The target was a DUF1795 domain-containing protein from Actinomycetota, possibly a single domain of a longer chain. Its binding site was built largely from loops, with a few strand and helix residues, and mixed hydrophobic side chains with polar groups and accessible backbone.

Target sequence: MRLSSHGLSAVLPSGWEGAFTTAREAPAVRTAAGVTTRAVPSLPTLHLANFALPPDRGDFGSGAVDVMGARHAFVSVLEYGPECVGTALFSEAGLPRHLTAGDFSPRALQRTRSGQAGLQVFFTEAGRAFCLYVVLGHRGNAATLAGEVSRTLANVTIGPAA

Starting minibinder, 76 residues: GKILRKAKRSEYSNIISEDDGVYRVFLNVYEGNQTYARVYIFESRDDLLEFLREYLKEDTDGIFSDAPIEVWDDDD

Here is the predicted structure of the unmutated complex.
């Protein structure tokens, strides 16, 4: 399977699928003292999985990770605005494409689920800022699943948006 | 720049950073059975603190200390 959007592309191995999310607006927040947030528009997020992606899965795959089996993996490559490039949180260079079992922990999950393990990495590539979020269906399979995710990420290309 | 705090709560998580006097709250929030990423930007410590106290209902003690703070709630 092959997909691309806005300078992100992927060539997926057999048994893997991918999709881009729909861009959305972040809600503004105002405090009692009148503090005005700067809302940053959401860019389409790349989602990859070795199982069928449900259509409604948010930014971090809540609908998808809820139905994962022990041999499944979910990947989200979320993009942040250009003002994040070069900042402390996004100082890591490049999408991590070589993951091992030790890179995953239940503590990295957005919501704790029994048996699952996660990875969250913020990085900059091609002058663009991202978060890689990965959920493994069961930590007992982390070595095998980290290998599958790594081979799939090896075929993800990040370039300029235009 | 530096990471000021990482926190995980039952209905959201956040990472708070500072770079050149600009404060960013990277918020992952649960809404409608889904988790969404949001970024909120503040150009003063006072505005950041007010957001944390009033919107997120967070304790702000020690957030500007020399070492990043990690806070974890039990969700269950």
């Amino acid at each position: 399977m092959r997909l691309s959007s806005h300078g992100l592309s992927a060539v997926l191995p057999s048994g893997w699928e991918g999709a881009f999310t729909t861009a959305r607006e972040a809600p503004a927040v105002r405090t009692a003292a009148g503090v005005t947030t700067r809302a940053v528009p959401s860019l389409p997020t790349l989602h990859l999985a070795n199982f069928a992606l449900p259509p409604d899965r948010g930014d971090f795959g809540s609908g998808a990770v809820d139905v994962m089996g022990a041999r499944h993996a979910f990947v989200s490559v979320l993009e942040y605005g250009p003002e994040c490039v070069g900042t402390a949180l996004f100082s890591e260079a490049g999408l991590p494409r070589h993951l091992t079992a030790g890179d995953f922990s239940p503590r990295a999950l957005q919501r704790t689920r029994s048996g699952q393990a996660g990875l969250q990495v913020f990085f900059t590539e091609a002058g663009r800022a991202f978060c890689l979020y990965v959920v493994l269906g069961h930590r007992g399979n982390a070595a095998t699943l980290a290998g599958e995710v790594s081979r799939t990420l090896a075929n993800v290309t990040i370039g300029p948006a235009a | 720049g530096k990471i000021l705090r990482k926190a995980k709560r039952s209905e959201y998580s956040n990472i708070i950073s500072e770079d050149d006097g600009v404060y960013r709250v990277f918020l992952n929030v649960y809404e409608g059975n889904q988790t969404y990423a949001r970024v909120y930007i503040f150009e003063s410590r006072d505005d950041l603190l007010e957001f944390l106290r009033e919107y997120l209902k967070e304790d702000t003690d020690g957030i500007f200390s020399d070492a990043p703070i990690e806070v974890w709630d039990d969700d269950d």

All structures were generated by a model, and the effects on binding were predicted from those interfaces, not measured. Each candidate was made from the best design so far, the incumbent, and compared with it. Substitutions always refer to the binder.

The first candidate combined Phe26Leu, Glu43Gln and Asp47Asn, and was predicted to weaken binding. Phe26 had rested against target Tyr80, Cys84, Leu89 and Phe90. Leucine reached target Phe122 but lost Cys84, perhaps fitting this hydrophobic patch less well than a flat ring. Asn47 also loosened the contact with target Val35, so the starting design stayed.

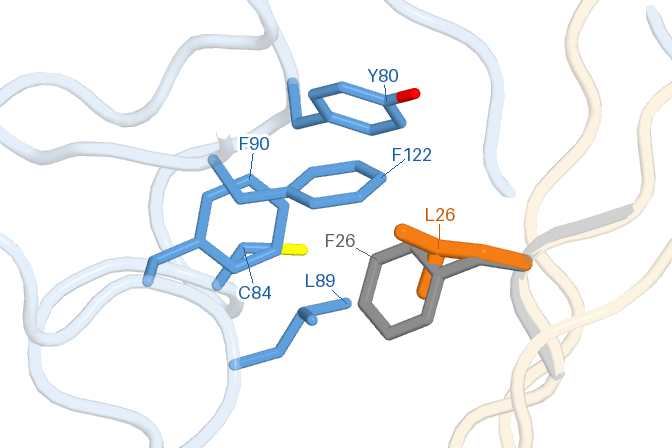
Phe26Leu by target Tyr80, Cys84, Leu89, Phe90 and Phe122, with the old side chain gray, the new one orange and target residues blue. Dashes in these pictures mark polar contacts in a single prediction; only those that persist from model to model count as bonds in the text.

Ile3Val, Arg24Gln and Ala37Tyr together also weakened predicted binding. Val3 still met target Leu89, but Gln24 lost arginine's hydrogen bond to the backbone of target Glu83. Tyr37 added contacts, including target Leu78 and Tyr80, while neighboring binder residues lost some. A large ring there may have shifted the strand it sat on.

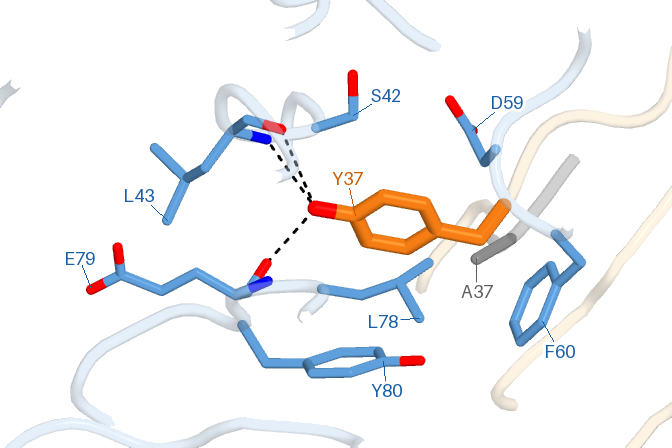
Ala37Tyr among target Ser42, Asp59, Phe60, Leu78 and Tyr80.

With Ile3Lys, Arg24Met and Glu50Tyr, predicted binding fell sharply. Lys3 gave up the contact with target Leu89, a greasy partner poorly suited to a charged residue. Methionine lay against target Glu83 but could not donate arginine's hydrogen bond. Tyr50 replaced hydrogen bonds to target Thr31 and Ala33 with one to the Ala32 backbone.

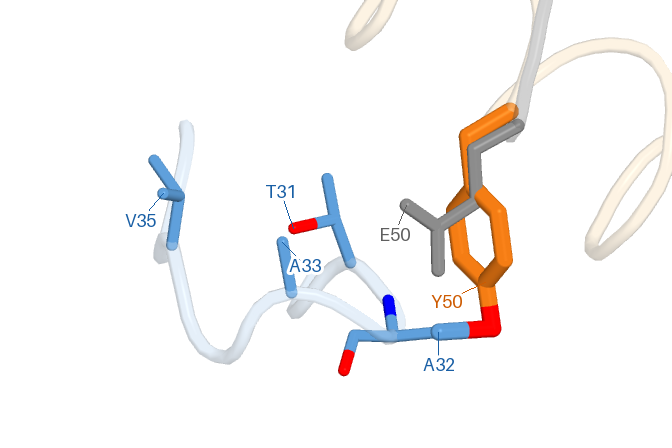
Glu50Tyr beside target Thr31, Ala32, Ala33 and Val35.

Gly1Pro, Tyr40Met and Glu50Arg left predicted binding about the same, and were not kept. Met40 preserved tyrosine's contacts with target Val29 and Thr37 and added Val35, while Pro1 remained peripheral. Arg50 made no stable contact, suggesting that glutamate's hydrogen bonds were dispensable or offset elsewhere.

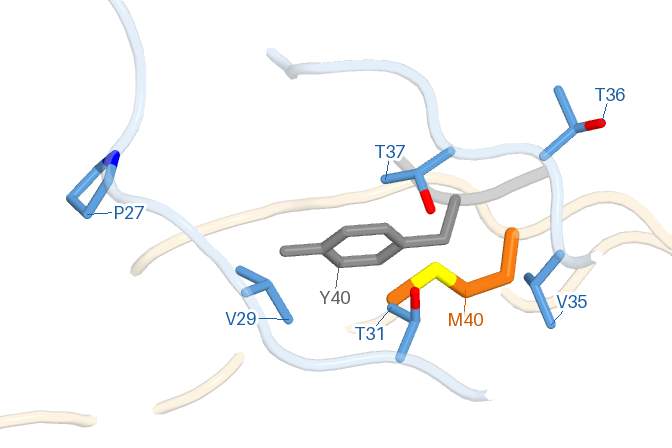
Tyr40Met near target Val29, Val35 and Thr37.

The next candidate carried Lys2Met, Phe26Met and Tyr40Thr, and was predicted to weaken binding greatly. The model could not place it reliably, so its new contacts were unknown. Lys2 had only grazed the target, making the loss of the two interface rings the likelier cause.

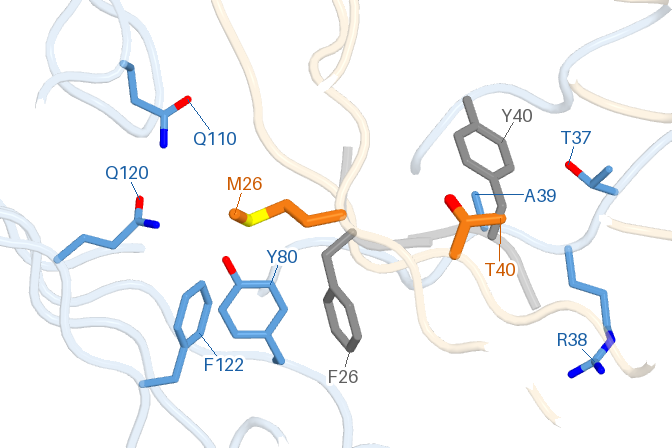
Phe26Met and Tyr40Thr with target Thr37, Ala39, Tyr80 and Phe122.

For Ile15Leu, Val39Ile and Glu43Lys, the prediction was weaker binding. Leu15 kept target Leu89 and Phe122 as partners, and Lys43 had no lasting contact. Ile39 lost valine's packing against target Tyr80 and merely brushed other residues, possibly because the extra carbon did not fit.

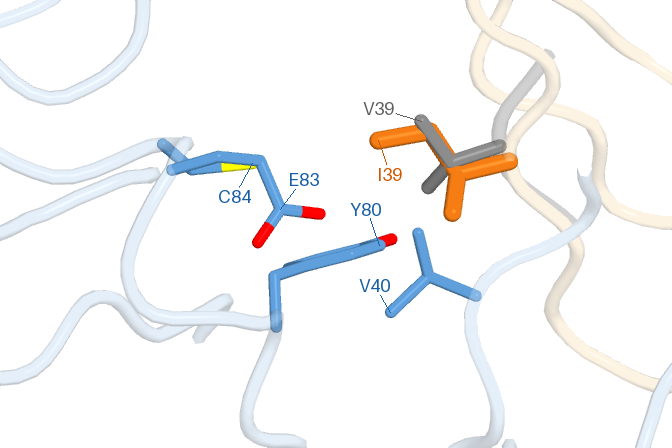
Val39Ile near target Val40, Tyr80, Glu83 and Cys84.

Thr35Ile, Arg38Thr and Ile69Lys were predicted to strengthen binding, and this candidate became the incumbent. Ile35 gave up threonine's side-chain hydrogen bond to target Ser62 but retained the backbone bonds, and packed against target Arg111 as well as Phe60. A larger nonpolar group plausibly suited that ring and the arginine's aliphatic stem. Thr38 still touched target Pro27 and Lys69 lay off the interface, though no substitution's share was isolated.

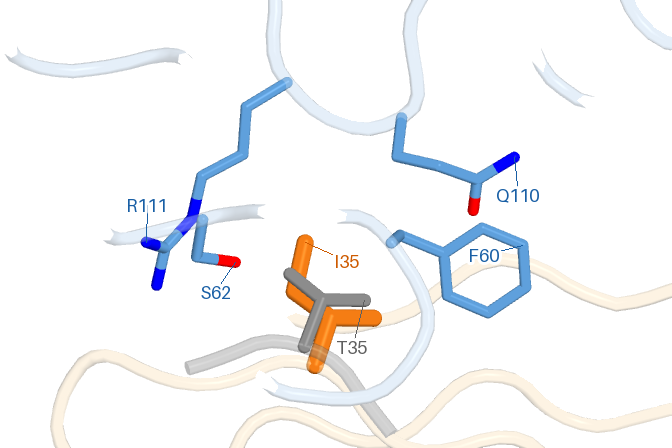
Thr35Ile with target Phe60, Ser62, Gln110 and Arg111.

A candidate with Ile15Phe, Glu31Gln and Tyr40Leu was predicted to bind more weakly. Phe15 had the same partners as isoleucine, and Gln31 hardly reached the target. Leu40 held target Val29 but lost Thr37, which the longer tyrosine and methionine had both reached.

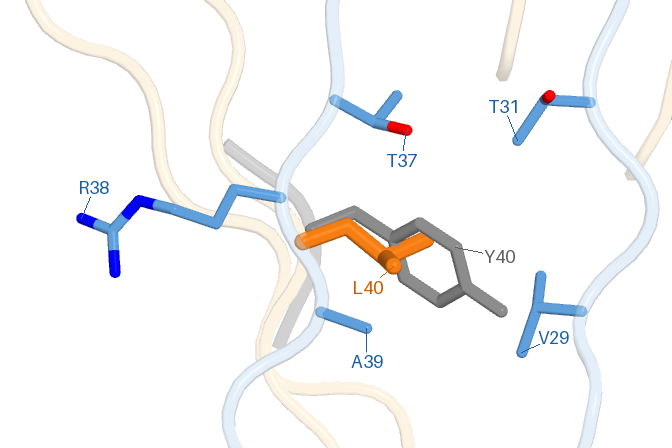
Tyr40Leu near target Val29, Thr37 and Ala39.

Predicted binding also weakened with Lys8Gln, Asn33Pro and Ile35Val. Gln8 lost the hydrogen bond to the backbone of target Leu109. Pro33, which has no amide hydrogen and restricts its loop, lost the backbone bond to target Arg111. The shorter Val35 no longer reached Arg111 or bonded to target Ser62, consistent with isoleucine's length being useful.

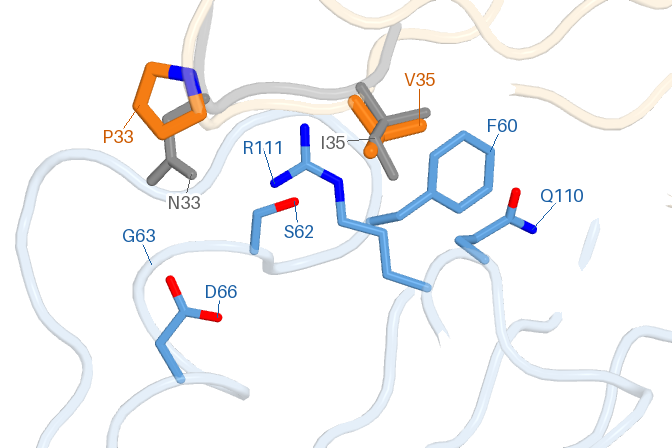
Ile35Val and Asn33Pro by target Phe60, Ser62 and Arg111.

Asn14Ala, Val29Glu and Asp76Asn came next and were predicted to strengthen binding, giving a new incumbent. None of these positions touched the target steadily before or after, so direct contacts did not explain the gain. Elsewhere, binder Ala37 gained backbone pairing with target Ser42, and binder Lys8 bonded to the backbone of target Arg107, hinting at a small change in seating.

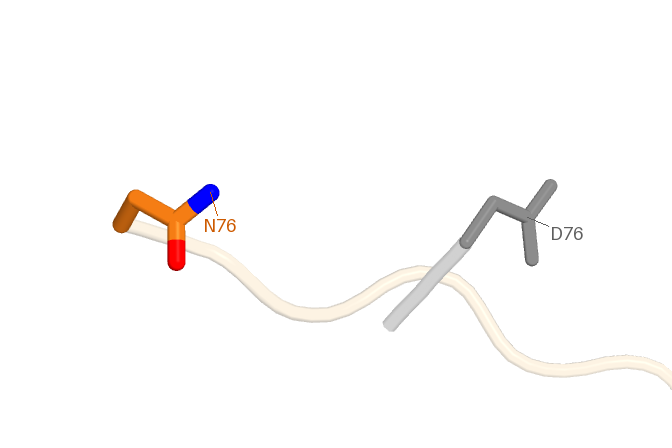
Asp76Asn, with the old binder laid onto the new pose and no target residue close enough to draw.

Tyr36Trp, Phe42Tyr and Glu43Ile brought a large drop in predicted binding, with no dependable model of the complex. Tyr36 had nestled against target Arg24, Gly58 and Asp59, and Phe42 against target Thr37, while Glu43 had no steady partner. Enlarging either ring might have caused crowding, but that remained a guess.

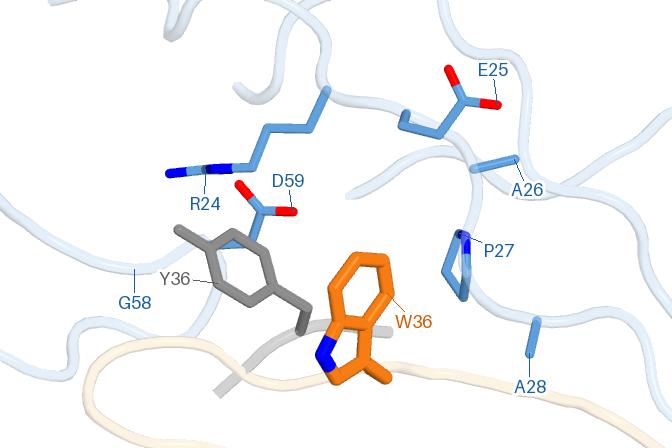
Tyr36Trp near target Arg24, Pro27, Gly58 and Asp59.

The combination of Lys2Arg, Asn28Thr and Phe51Val was predicted to weaken binding. Thr28 still hydrogen bonded to target Gln110 but no longer packed against it, and Val51 only skimmed target Thr37, where phenylalanine had rested. With Arg2 remaining marginal, lost packing seemed the likely cost.

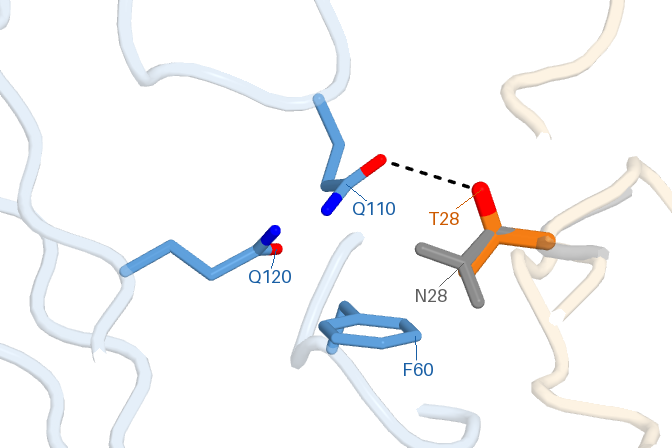
Asn28Thr with target Phe60, Gln110 and Gln120.

Glu43Asp, Glu50Arg and Pro68Ile made no appreciable difference to predicted binding, so the incumbent stood. Asp43 formed a salt bridge with target Arg38, Arg50 again shed glutamate's hydrogen bonds, and Ile68 stayed clear of the target. These effects may have canceled, or each may have been small, as is common for solvent-exposed polar contacts.

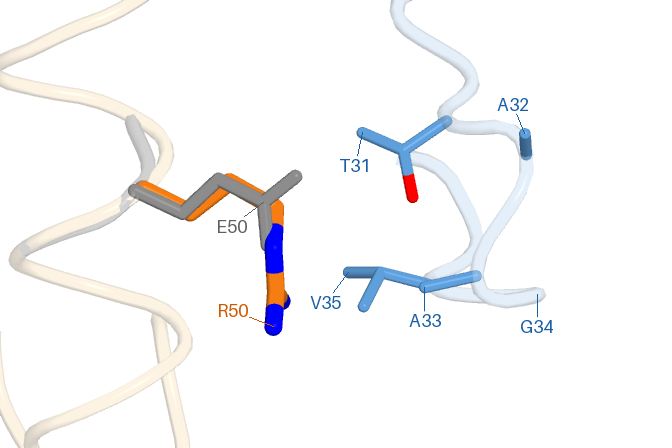
Glu50Arg beside target Thr31, Ala32, Ala33 and Val35.

Phe26Gln, Ala37Phe and Glu54Lys were predicted to weaken binding severely, and the docking became uncertain. Glutamine put a polar amide at the position that had served the hydrophobic patch. Phenylalanine added bulk where Ala37 had bonded through its backbone to target Arg24, Ser42 and Asp59. Either seemed more disruptive than replacing the peripheral Glu54.

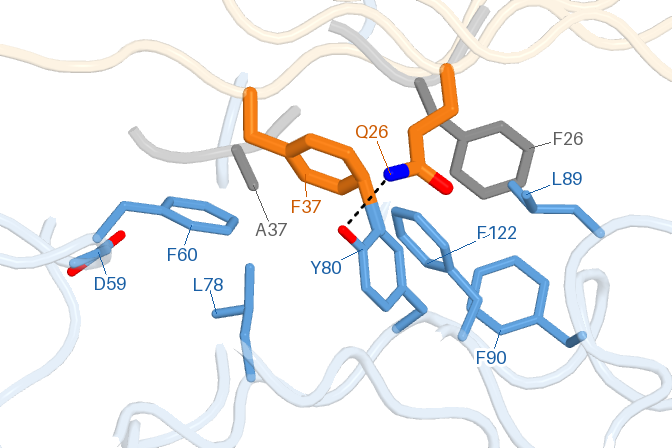
Ala37Phe and Phe26Gln among target Phe60, Tyr80, Leu89, Phe90 and Phe122.

A candidate bearing Asp19Ser, Asn28Tyr and Trp72Gln likewise showed much weaker predicted binding and no trustworthy placement. Asp19 had bonded to the backbone of target Ala88, Asn28 had bonded to target Gln110, and Trp72 had lain against target Arg107, a pairing that suits an aromatic ring. Any of these could have mattered.

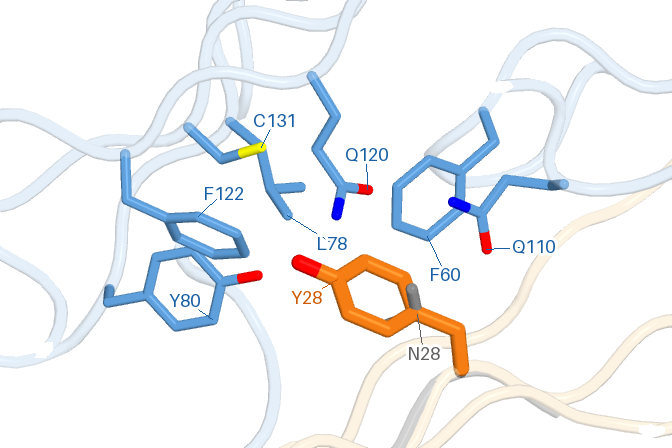
Asn28Tyr, laid onto the earlier design's pose, near target Phe60, Tyr80, Gln110 and Phe122.

With Asn28Phe, Tyr30His and Asp47Ser, binding was predicted to weaken substantially. Phe28 reached target Phe122 but could not hydrogen bond to Gln110. His30 moved its hydrogen bond from target Arg111 to the Gln110 backbone, and Ser47 largely let go of target Val35. Binder Ala37 also lost its pairing with target Ser42, so the bulk at position 28 may have displaced the sheet.

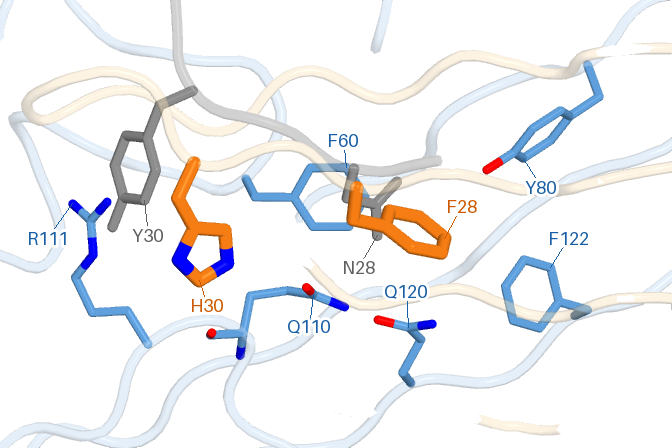
Asn28Phe and Tyr30His with target Phe60, Gln110, Arg111 and Phe122.

Predicted binding was essentially unchanged by Ser13Thr, Ala37Gly and Glu50Asp, which were not carried forward. Thr13 kept the hydrogen bond to target Gln110, and Asp50 traded its bonds for contact with target Val35. Gly37 lost the touch on target Phe60 but preserved the backbone bonds, suggesting that the main chain mattered most there.

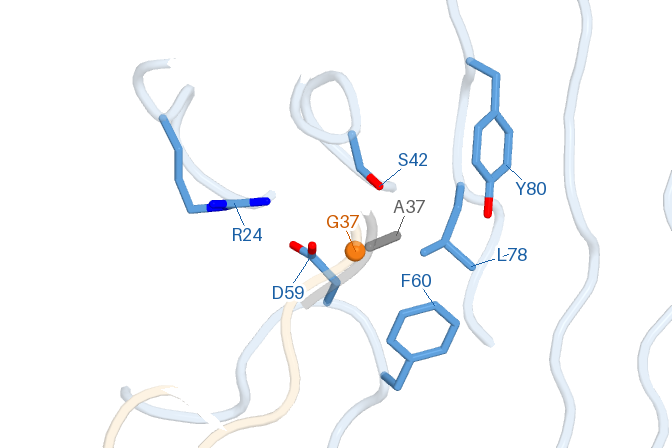
Ala37Gly near target Arg24, Ser42, Asp59 and Phe60.

Lys8Ser, Ser13Met and Glu50Val also left predicted binding about level, and the incumbent was retained. Ser8 lost the bonds to the backbone of target Arg107 and Leu109, Met13 packed against target Gln110 instead of bonding to it, and Val50 touched only target Thr31. Apparently these side-chain hydrogen bonds were not essential.

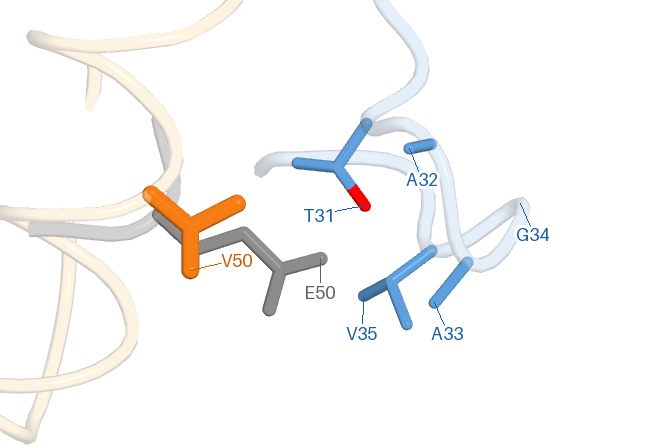
Glu50Val beside target Thr31, Ala32, Ala33 and Val35.

The best design overall was therefore the tenth candidate, carrying Thr35Ile, Arg38Thr and Ile69Lys along with Asn14Ala, Val29Glu and Asp76Asn. It was predicted to bind far more strongly than the start, through a confidently modeled interface.

Final sequence: GKILRKAKRSEYSAIISEDDGVYRVFLNEYEGNQIYATVYIFESRDDLLEFLREYLKEDTDGIFSDAPKEVWDDDN

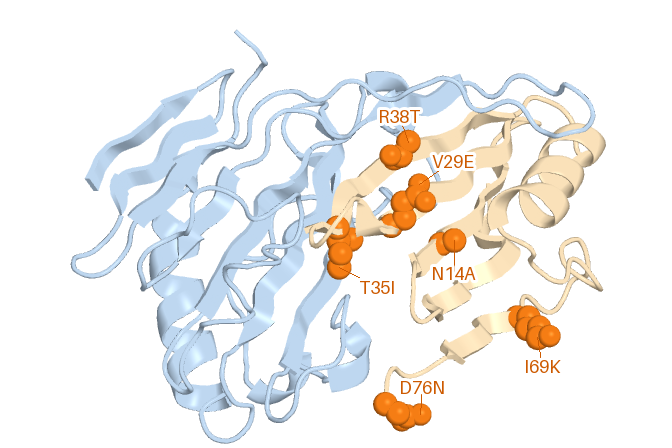
The final complex, with the target pale blue, the binder pale orange and side chains that differ from the start as orange spheres.

Because substitutions always came in groups, the preferences at single positions were inferences. The predictions favored a binder strand, residues 34 to 41, whose backbone paired with target Arg38, Val40, Ser42 and Asp59. Along it they favored isoleucine at 35 against target Phe60, tyrosine at 36, alanine or glycine at 37, valine at 39 against target Tyr80, and a long side chain such as tyrosine or methionine at 40.

On the neighboring strands, they favored covering the target's hydrophobic patch around Tyr80, Leu89, Phe90 and Phe122 with binder Phe26, Ile15 and Ile3. Binder Asn28 suited target Gln110, and binder Arg24 supplied a donor for the backbone of target Glu83. Binder positions 13 and 50 looked tolerant, and Lys8 could give way to serine. What the predictions argued against was aromatic bulk at 28 or 37, replacing the ring at 26, shortening 35, 40 or 51, and putting charged or polar side chains against the hydrophobic patch.